Engineer: What is the target?

Analyst: It is a bacterial DUF4258 domain-containing protein, possibly just one domain of it. Its partner here is an 88-residue helical minibinder.

Engineer: This is the target sequence: MSTPIEMTWHASQRLQERGAAFDEVEQAVRTGKWQPASHGKWHAAADFPYNAVSPVNGQFYRWKTVDAVFVEELDRIVVVTVKVYYYNS

And this is the starting binder: MSERDRDNRLYQSLYYDVLDIVDQHGTEKDWKVVKAKFADFIKENGKTKQGNLSKKAAKELLRLAKEESDSEAFREIGELAESFLRSQ

Modelled complex:
């Protein structure tokens, strides 16, 4: 049974604003390399085809990186924010 | 990753860090100033072929932080921009 992944309300708001979905966040956390972030947090990322206009700057991009920032608690992972980086190659 | 894509990633990281600072420490005025500055900056620079968008953005944020010197959020934005420029 995998450790459950939950999102704060703040992180959930960032999904739509920045163009990510929960299953992409989950993939980043479960498959990405965990790297240290500030204040005892972690981040991990995954890359996806996108081929659309980014909601962040209105420009077309072929690819995105979904980078989740999270804390590890005893029995769950809590995503506190999400960053989405758009690129073409 | 191309140099332009790497620069754009750095710009986006800086943008998100600024928005997070304003979310935590900013007033409604701070939000309006930040949103307007990024909109104007992207309008003027978003299609540049120079590959220095992130550095230009950091310099503009530092200048703006000095203009908004009585804002707690812009003090933190200024520190963020200085740290970014030192790492380049």
């Amino acid at each position: 049974m995998s450790t459950p992944i939950e999102m704060t309300w703040h992180a959930s708001q960032r999904l739509q604003e920045r163009g990510a979905a929960f299953d992409e966040v989950e993939q980043a956390v479960r498959t990405g390399k965990w790297q240290p972030a500030s204040h005892g947090k972690w981040h991990a990322a995954a890359d996806f085809p996108y081929n659309a206009v980014s909601p962040v700057n209105g420009q077309f991009y072929r690819w995105k990186t979904v980078d989740a920032v999270f804390v590890e608690e005893l029995d769950r992972i809590v995503v506190v924010t999400v960053k989405v980086y758009y690129y073409n190659s | 990753m191309s140099e332009r894509d790497r620069d754009n990633r750095l710009y986006q990281s800086l943008y998100y860090d600024v928005l997070d600072i304003v979310d935590q420490h900013g007033t409604e005025k701070d939000w309006k100033v930040v949103k307007a500055k990024f909109a104007d900056f992207i309008k003027e620079n978003g299609k540049t072929k120079q590959g220095n968008l992130s550095k230009k953005a950091a310099k503009e944020l530092l200048r703006l932080a000095k203009e908004e010197s009585d804002s707690e959020a812009f003090r933190e934005i200024g520190e963020l921009a200085e740290s970014f420029l030192r790492s380049q």

Where is the site?

Analyst: It spans the target's strand residues K83 to Y87, the tail at N88 and S89, a patch around V56, N57, Q59 and Y61, and helical residues H10, R14 and R18. The starting binder meets the target through its first helix. All the structures are computed rather than measured, and the effect of each sequence change is inferred from those predictions.

Engineer: Would the binder be predicted to bind better or worse after R9→H/Y16→F?

Analyst: Worse, apparently. In the starting design, binder R9 lies against the target's Y85, while Y16 nestles among the target's R18, K83, V84 and Y85 and hydrogen-bonds to the V84 backbone. Histidine shortens one side chain and phenylalanine removes the other's hydroxyl. The mutant has no reliable placement, and either edit could be responsible.

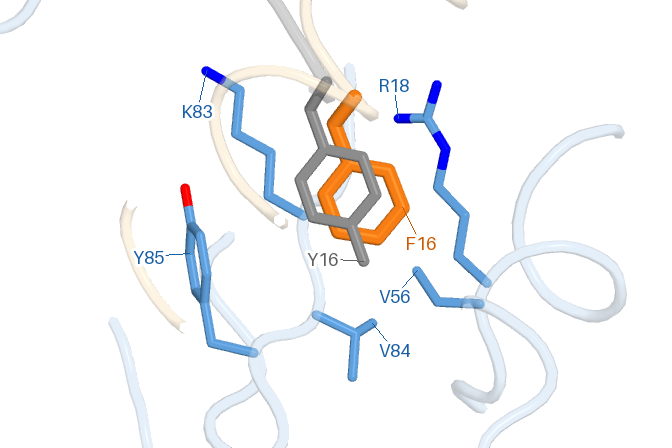
Y16→F beside target R18, V56, K83, V84 and Y85, with the old side chain gray, the new one orange and target residues blue. The close-ups each come from a single predicted structure, whose polar contacts are dashed; the discussion ignores those that don't recur across predictions.

Engineer: Does Q12→N make this a better binder in the predictions?

Analyst: No, a worse one. Binder Q12 rests on the target's Y85 and hydrogen-bonds to the backbone of Y86. With asparagine, the binding pose becomes uncertain. The amide is still there but one carbon closer to the helix, probably too short to reach that backbone.

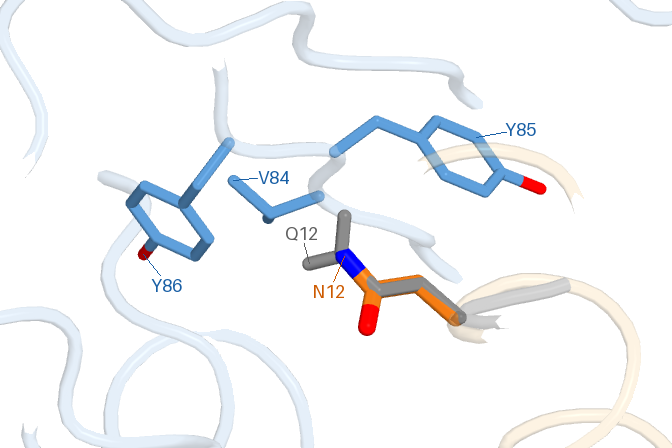
Q12→N, laid onto the earlier design's pose, with target V84, Y85 and Y86.

Engineer: Is the R9→F mutant expected to bind the target worse?

Analyst: Yes, worse. A ring might seem a natural partner for the target's Y85, but no dependable complex emerges. Arginine may offer something phenylalanine cannot, such as a positive charge held over the tyrosine ring.

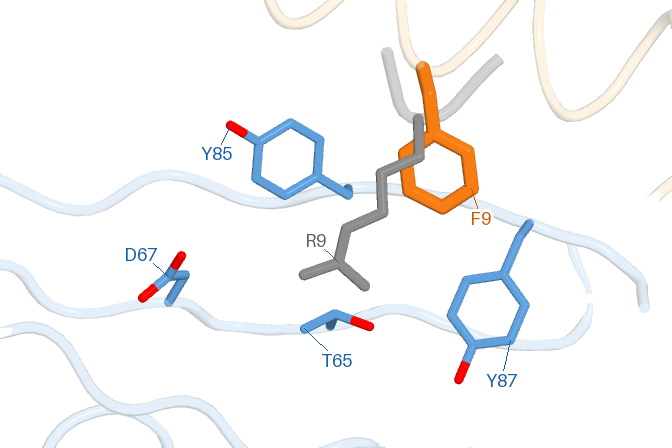
R9→F with target T65, D67, Y85 and Y87.

Engineer: Would N45→L/Q50→P be a predicted gain or loss for binding?

Analyst: A large gain, and this becomes the best design so far. Neither original residue holds a lasting contact with the target. L45, on the binder's second helix, now lies against the target's N57 and Q59, while P50 stays out of contact in a loop. Leucine plausibly extends the buried surface, though proline could also help by stiffening the loop.

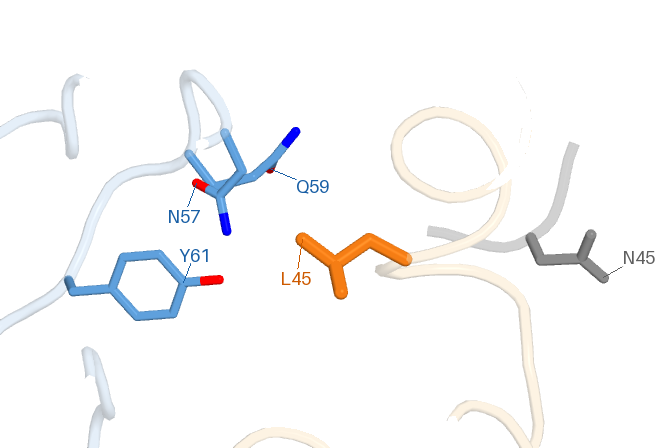
N45→L with target N57, Q59 and Y61, the old binder laid onto the new pose.

Engineer: With those edits kept, would modelled binding be better or worse after D5→T/I42→V?

Analyst: Worse. Binder D5 sits against the target's Y87 and hydrogen-bonds to N88 and S89, whereas threonine only grazes Y87 and S89. Binder I42 touches the target's N57, but the smaller valine does not, and L45 slips off N57 too. New contacts elsewhere, from binder S13 to target K83 and Y85 and from binder D20 to target R18, evidently don't compensate.

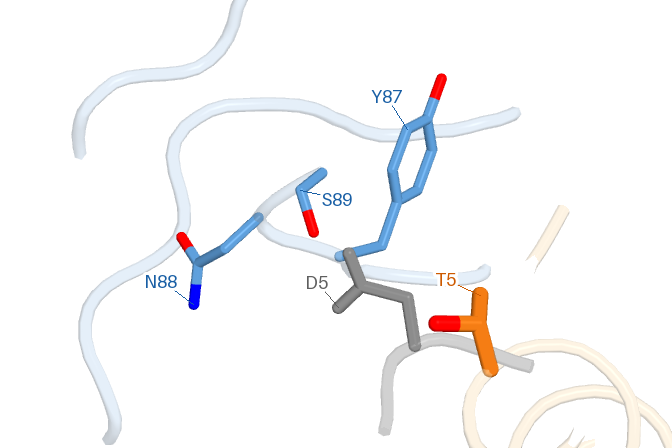
D5→T with target Y87, N88 and S89.

Engineer: Does M1→L/D5→F improve predicted binding?

Analyst: No, it makes it far worse, leaving no trustworthy pose. Binder M1 only brushes the target's S89, so I suspect position 5, where phenylalanine cannot make aspartate's hydrogen bonds to the target's tail. The two edits aren't separated, though.

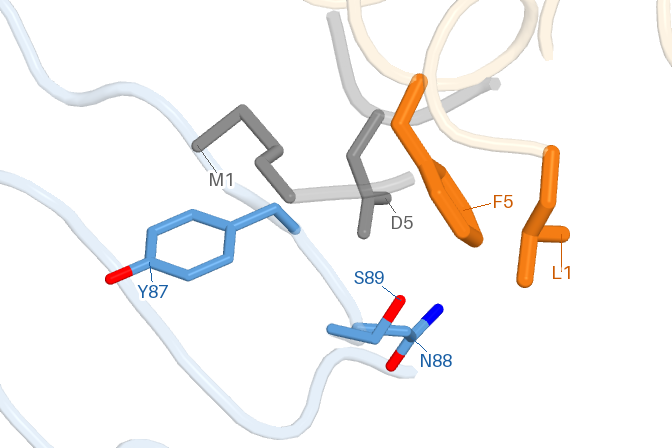
D5→F and M1→L with target Y87, N88 and S89.

Engineer: Is Y16→E going to weaken binding in the model?

Analyst: Yes, greatly, and the binder no longer settles convincingly on the target. Glutamate might look suited to the target's nearby R18 and K83. But tyrosine fills the space among those residues, V84 and Y85, and bonds to the V84 backbone. A charge apparently cannot replace that fit.

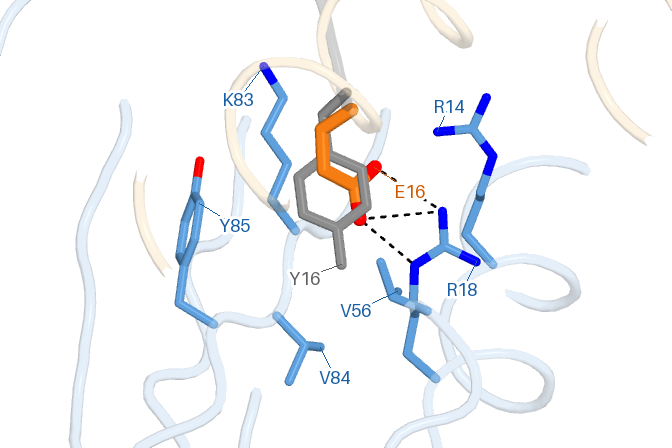
Y16→E with target R14, R18, V56, K83, V84 and Y85.

Engineer: Would Y11→W be a computed gain or loss?

Analyst: A large loss. Neither side chain at this first-helix position is consistently in touch with the target, so the contacts don't explain it.

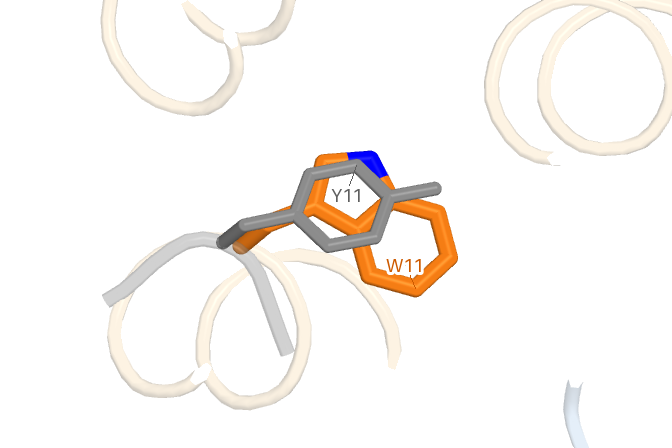
Y11→W, with no target residue close enough to be drawn.

Engineer: Should we expect better or worse binding after I42→S?

Analyst: Worse. Serine gives up isoleucine's contact with the target's N57, and binder Y15 also loses its hold on the target's V56. Valine falls short of N57 as well, which suggests that this position needs isoleucine's bulk to support that edge of the interface.

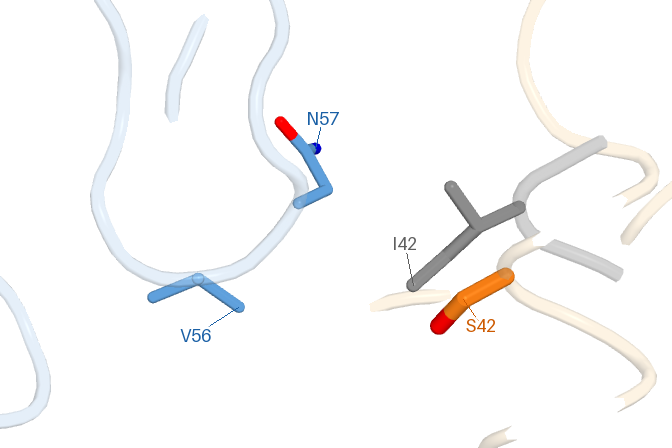
I42→S with target V56 and N57.

Engineer: Does R9→K make for a better binder in the model?

Analyst: No, a far worse one, without a credible pose. Lysine keeps the positive charge, so charge alone is not enough. Since phenylalanine also fares badly, the target's Y85 probably favors arginine's combination of reach, charge and a flat end group that can stack on a ring.

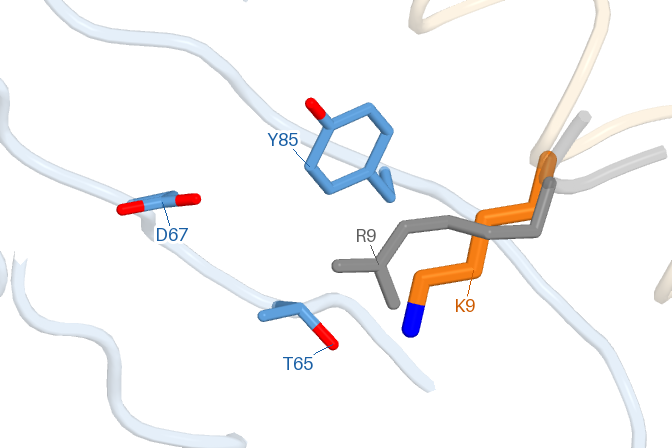
R9→K with target T65, D67 and Y85.

Engineer: Is the D23→A/L45→D mutant predicted to bind worse?

Analyst: Yes, worse. Binder position 23 only skims the target's H10 either way. At 45, aspartate drops leucine's packing against the target's N57 and Q59, keeping just a faint touch on Q59. Binder D5 also loses its bond to the target's N88 backbone, although S13 and D20 gain contacts. The lost nonpolar surface at 45 is the likelier cause.

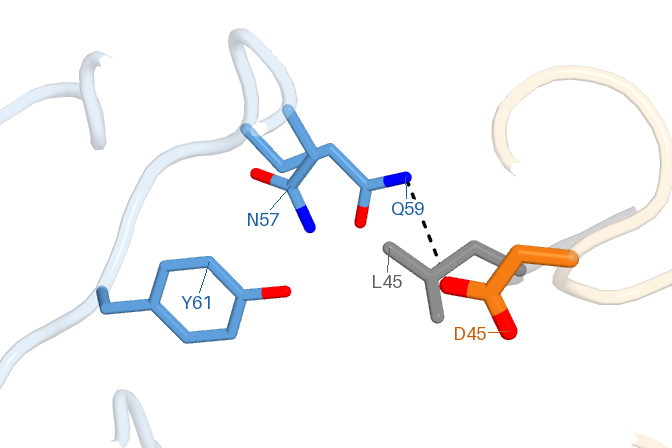
L45→D with target N57, Q59 and Y61.

Engineer: Would R9→L/Q12→E be a gain or a loss in expected binding?

Analyst: A large loss, with the binder's placement left unresolved. Both positions lean on the target's Y85. Leucine lacks arginine's charged, flat tip, and glutamate matches glutamine's length but cannot donate a hydrogen bond to the target's backbone. Either change could do the damage.

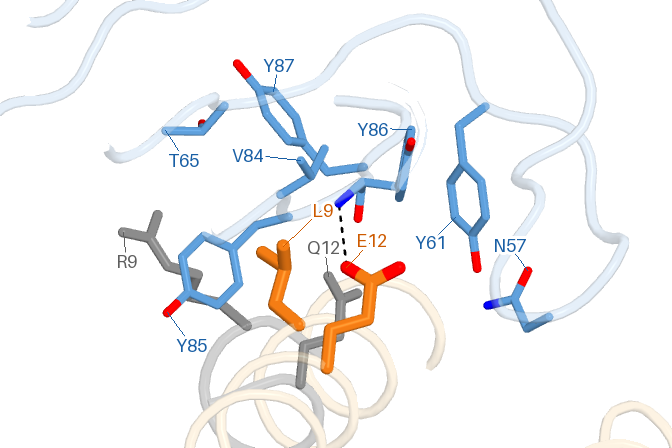
Q12→E and R9→L with target N57, Y61, T65, V84, Y85, Y86 and Y87.

Engineer: Would the prediction be for better or worse binding after L19→E/A57→L?

Analyst: Better, making this the best design so far. Binder L19 hardly meets the target's R18, whereas E19 forms a salt bridge with it and a backbone hydrogen bond with R14, despite sitting near the target's like-charged E17. Binder D20 gains bonds to the target's H10 and R14, and Y16 now reaches V56. An acid suits this arginine-rich patch, but L57, away from the target on the binder's third helix, may also contribute.

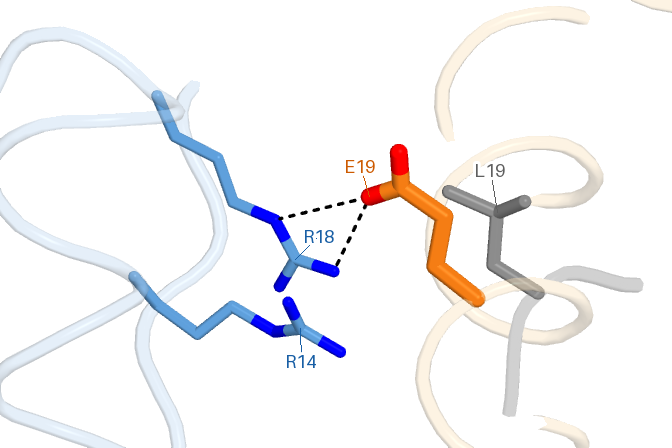
L19→E with target R14 and R18.

Engineer: Building on that, does E19→W/D20→H give a better predicted binder?

Analyst: No, a much worse one. Binder D20 has salt bridges to the target's R14 and R18 and hydrogen bonds to H10 and T81, and histidine keeps none of them. Tryptophan at 19 merely grazes the arginines. The bridge from binder D17 to target K83 goes too, and L45 leaves the target's N57 as Y11 moves against it. Removing both acids probably strips this positive patch of its partners.

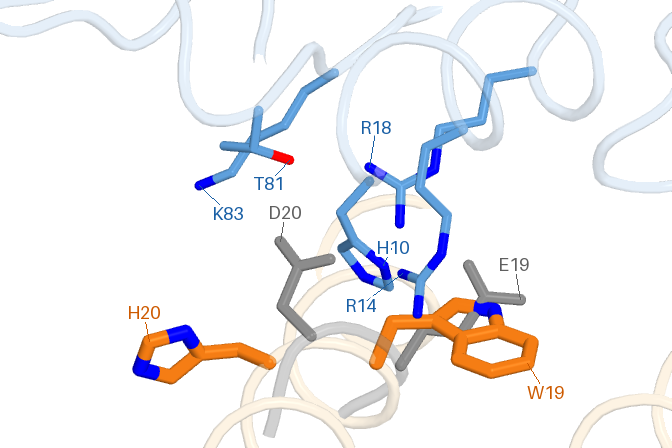
D20→H and E19→W with target H10, R14, R18, T81 and K83.

Engineer: Is Y16→R/I42→Y expected to bind worse?

Analyst: Yes, far worse, and no clear docking remains. Arginine replaces the binder's central ring with a positive charge beside the target's R18 and K83. Tyrosine at 42 may also be too large for the spot isoleucine occupies against the target's N57. The blame can't be divided between them.

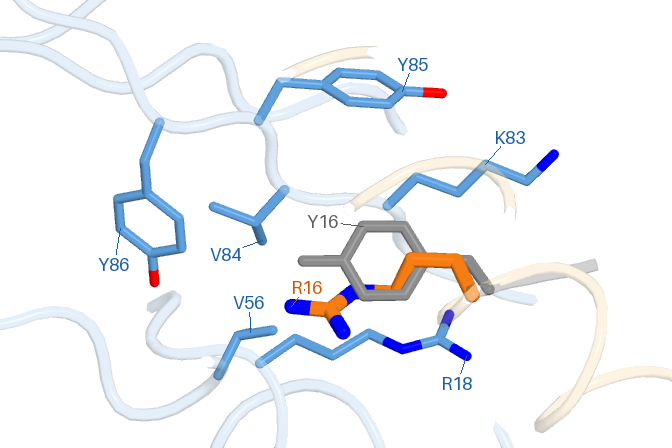
Y16→R with target R18, V56, K83, V84, Y85 and Y86.

Engineer: Would G46→L count as a gain or a loss in the predictions?

Analyst: A large loss. Binder G46, in the second helix, just brushes the target's Q59, and leucine finds no stable contact. Binder Y15 loses target V56, while E19 and D23 lose hydrogen bonds to target R14 and H10. Those scattered losses suggest that the added bulk shifts how the binder sits.

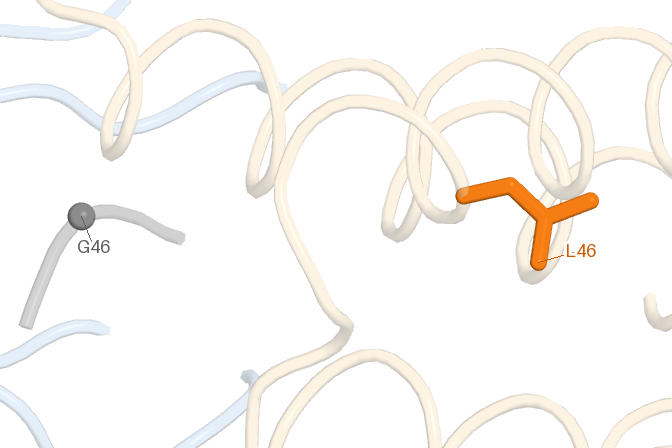
G46→L, the old binder laid onto the new pose, with no target residue close enough to be drawn.

Engineer: Would computed binding be better or worse after L45→N/F84→Y?

Analyst: Far worse. Returning binder position 45 to asparagine removes its contact with the target's N57, and I42 lets go of N57 as well. Binder E19 and D20 lose hydrogen bonds to the target's R14 and H10. This fits a preference for leucine at 45, but the new hydroxyl at binder position 84, off the interface in the fourth helix, could also disturb the fold.

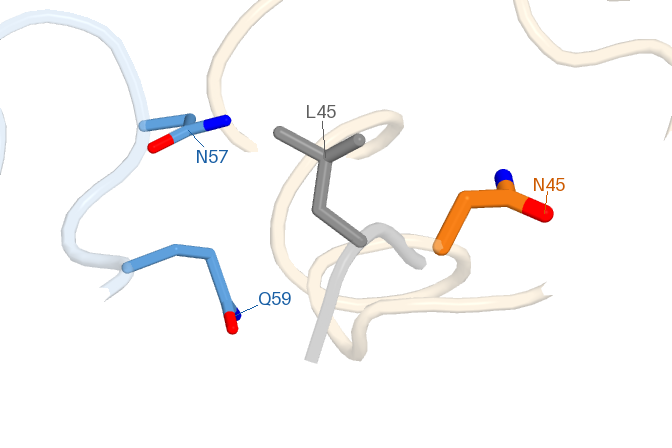
L45→N with target N57 and Q59.

Engineer: Does D23→A by itself improve the modelled binding?

Analyst: No, it's about the same, and the edit isn't kept. Binder D23 touches and hydrogen-bonds to the target's H10, while alanine only skims H10 and R14. Binder E19 and D20 also lose their bonds to the target's R14, so these contacts seem dispensable. That points further toward L45→D as the problem in the earlier pair, although the background differs.

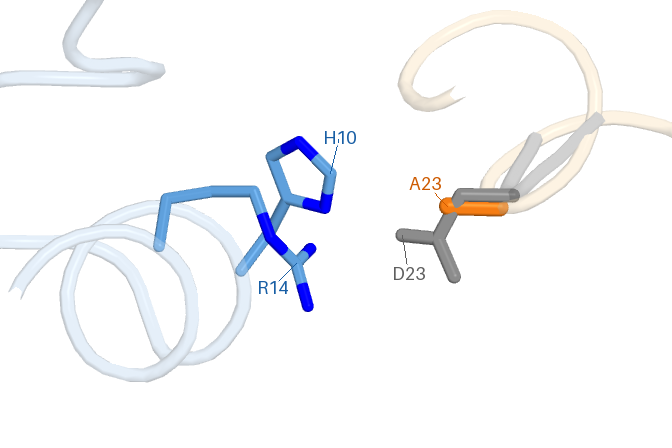
D23→A with target H10 and R14.

Engineer: Is the W31→K mutant predicted to bind worse?

Analyst: No, better, and it becomes the best design so far. Neither residue at this second-helix position engages the target, but binder Y11 gains a hydrogen bond to the target's N57. The effect is presumably indirect, and the contacts don't show how it arises.

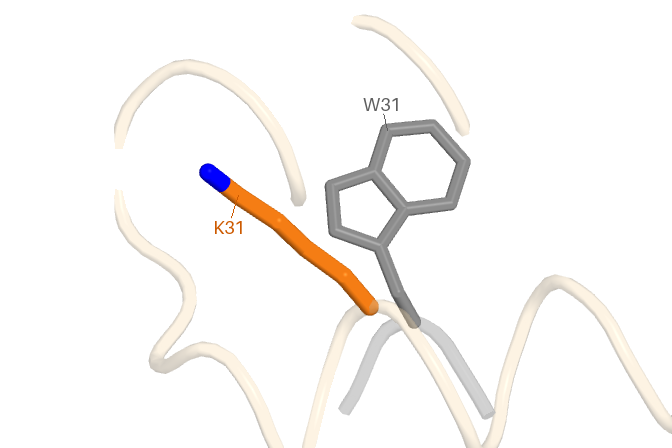
W31→K, with no target residue close enough to be drawn.

Engineer: Which design is the best overall?

Analyst: That last one, carrying L19→E/W31→K/N45→L/Q50→P/A57→L. It is predicted to bind far better than the start, with a confidently modelled interface.

Its sequence is: MSERDRDNRLYQSLYYDVEDIVDQHGTEKDKKVVKAKFADFIKELGKTKPGNLSKKLAKELLRLAKEESDSEAFREIGELAESFLRSQ

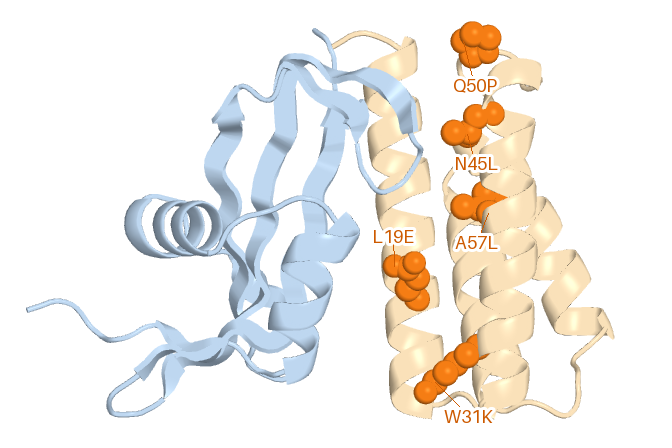
The whole final complex, with the target pale blue, the binder pale orange and side chains that differ from the start as orange spheres.

Engineer: So what does this target want from a binder?

Analyst: The predictions favor a helix that fits closely along the target's strand. Binder R9 and Q12 lie on the target's Y85, Q12 and Y16 hydrogen-bond to the strand's backbone, and Y16 fills the space beside the target's R18 and K83. Binder D5 holds the target's tail. Even near matches, such as lysine at 9 or asparagine at 12, are predicted to weaken binding.

Around that core, they favor acids facing the target's positive residues: binder D17 for K83, E19 for R18, and D20 for R14 and R18. Binder D23 appears optional. On the other flank, they favor nonpolar I42 and L45 against the target's N57, with binder Y11 bonding to N57 and Y15 covering V56.

They argue against a charge at binder position 16, smaller or polar residues at 42 and 45, and added bulk at 11 or 46. Positions with little direct contact deserve attention too, since edits at 11, 31 and 46 each change predicted binding on their own.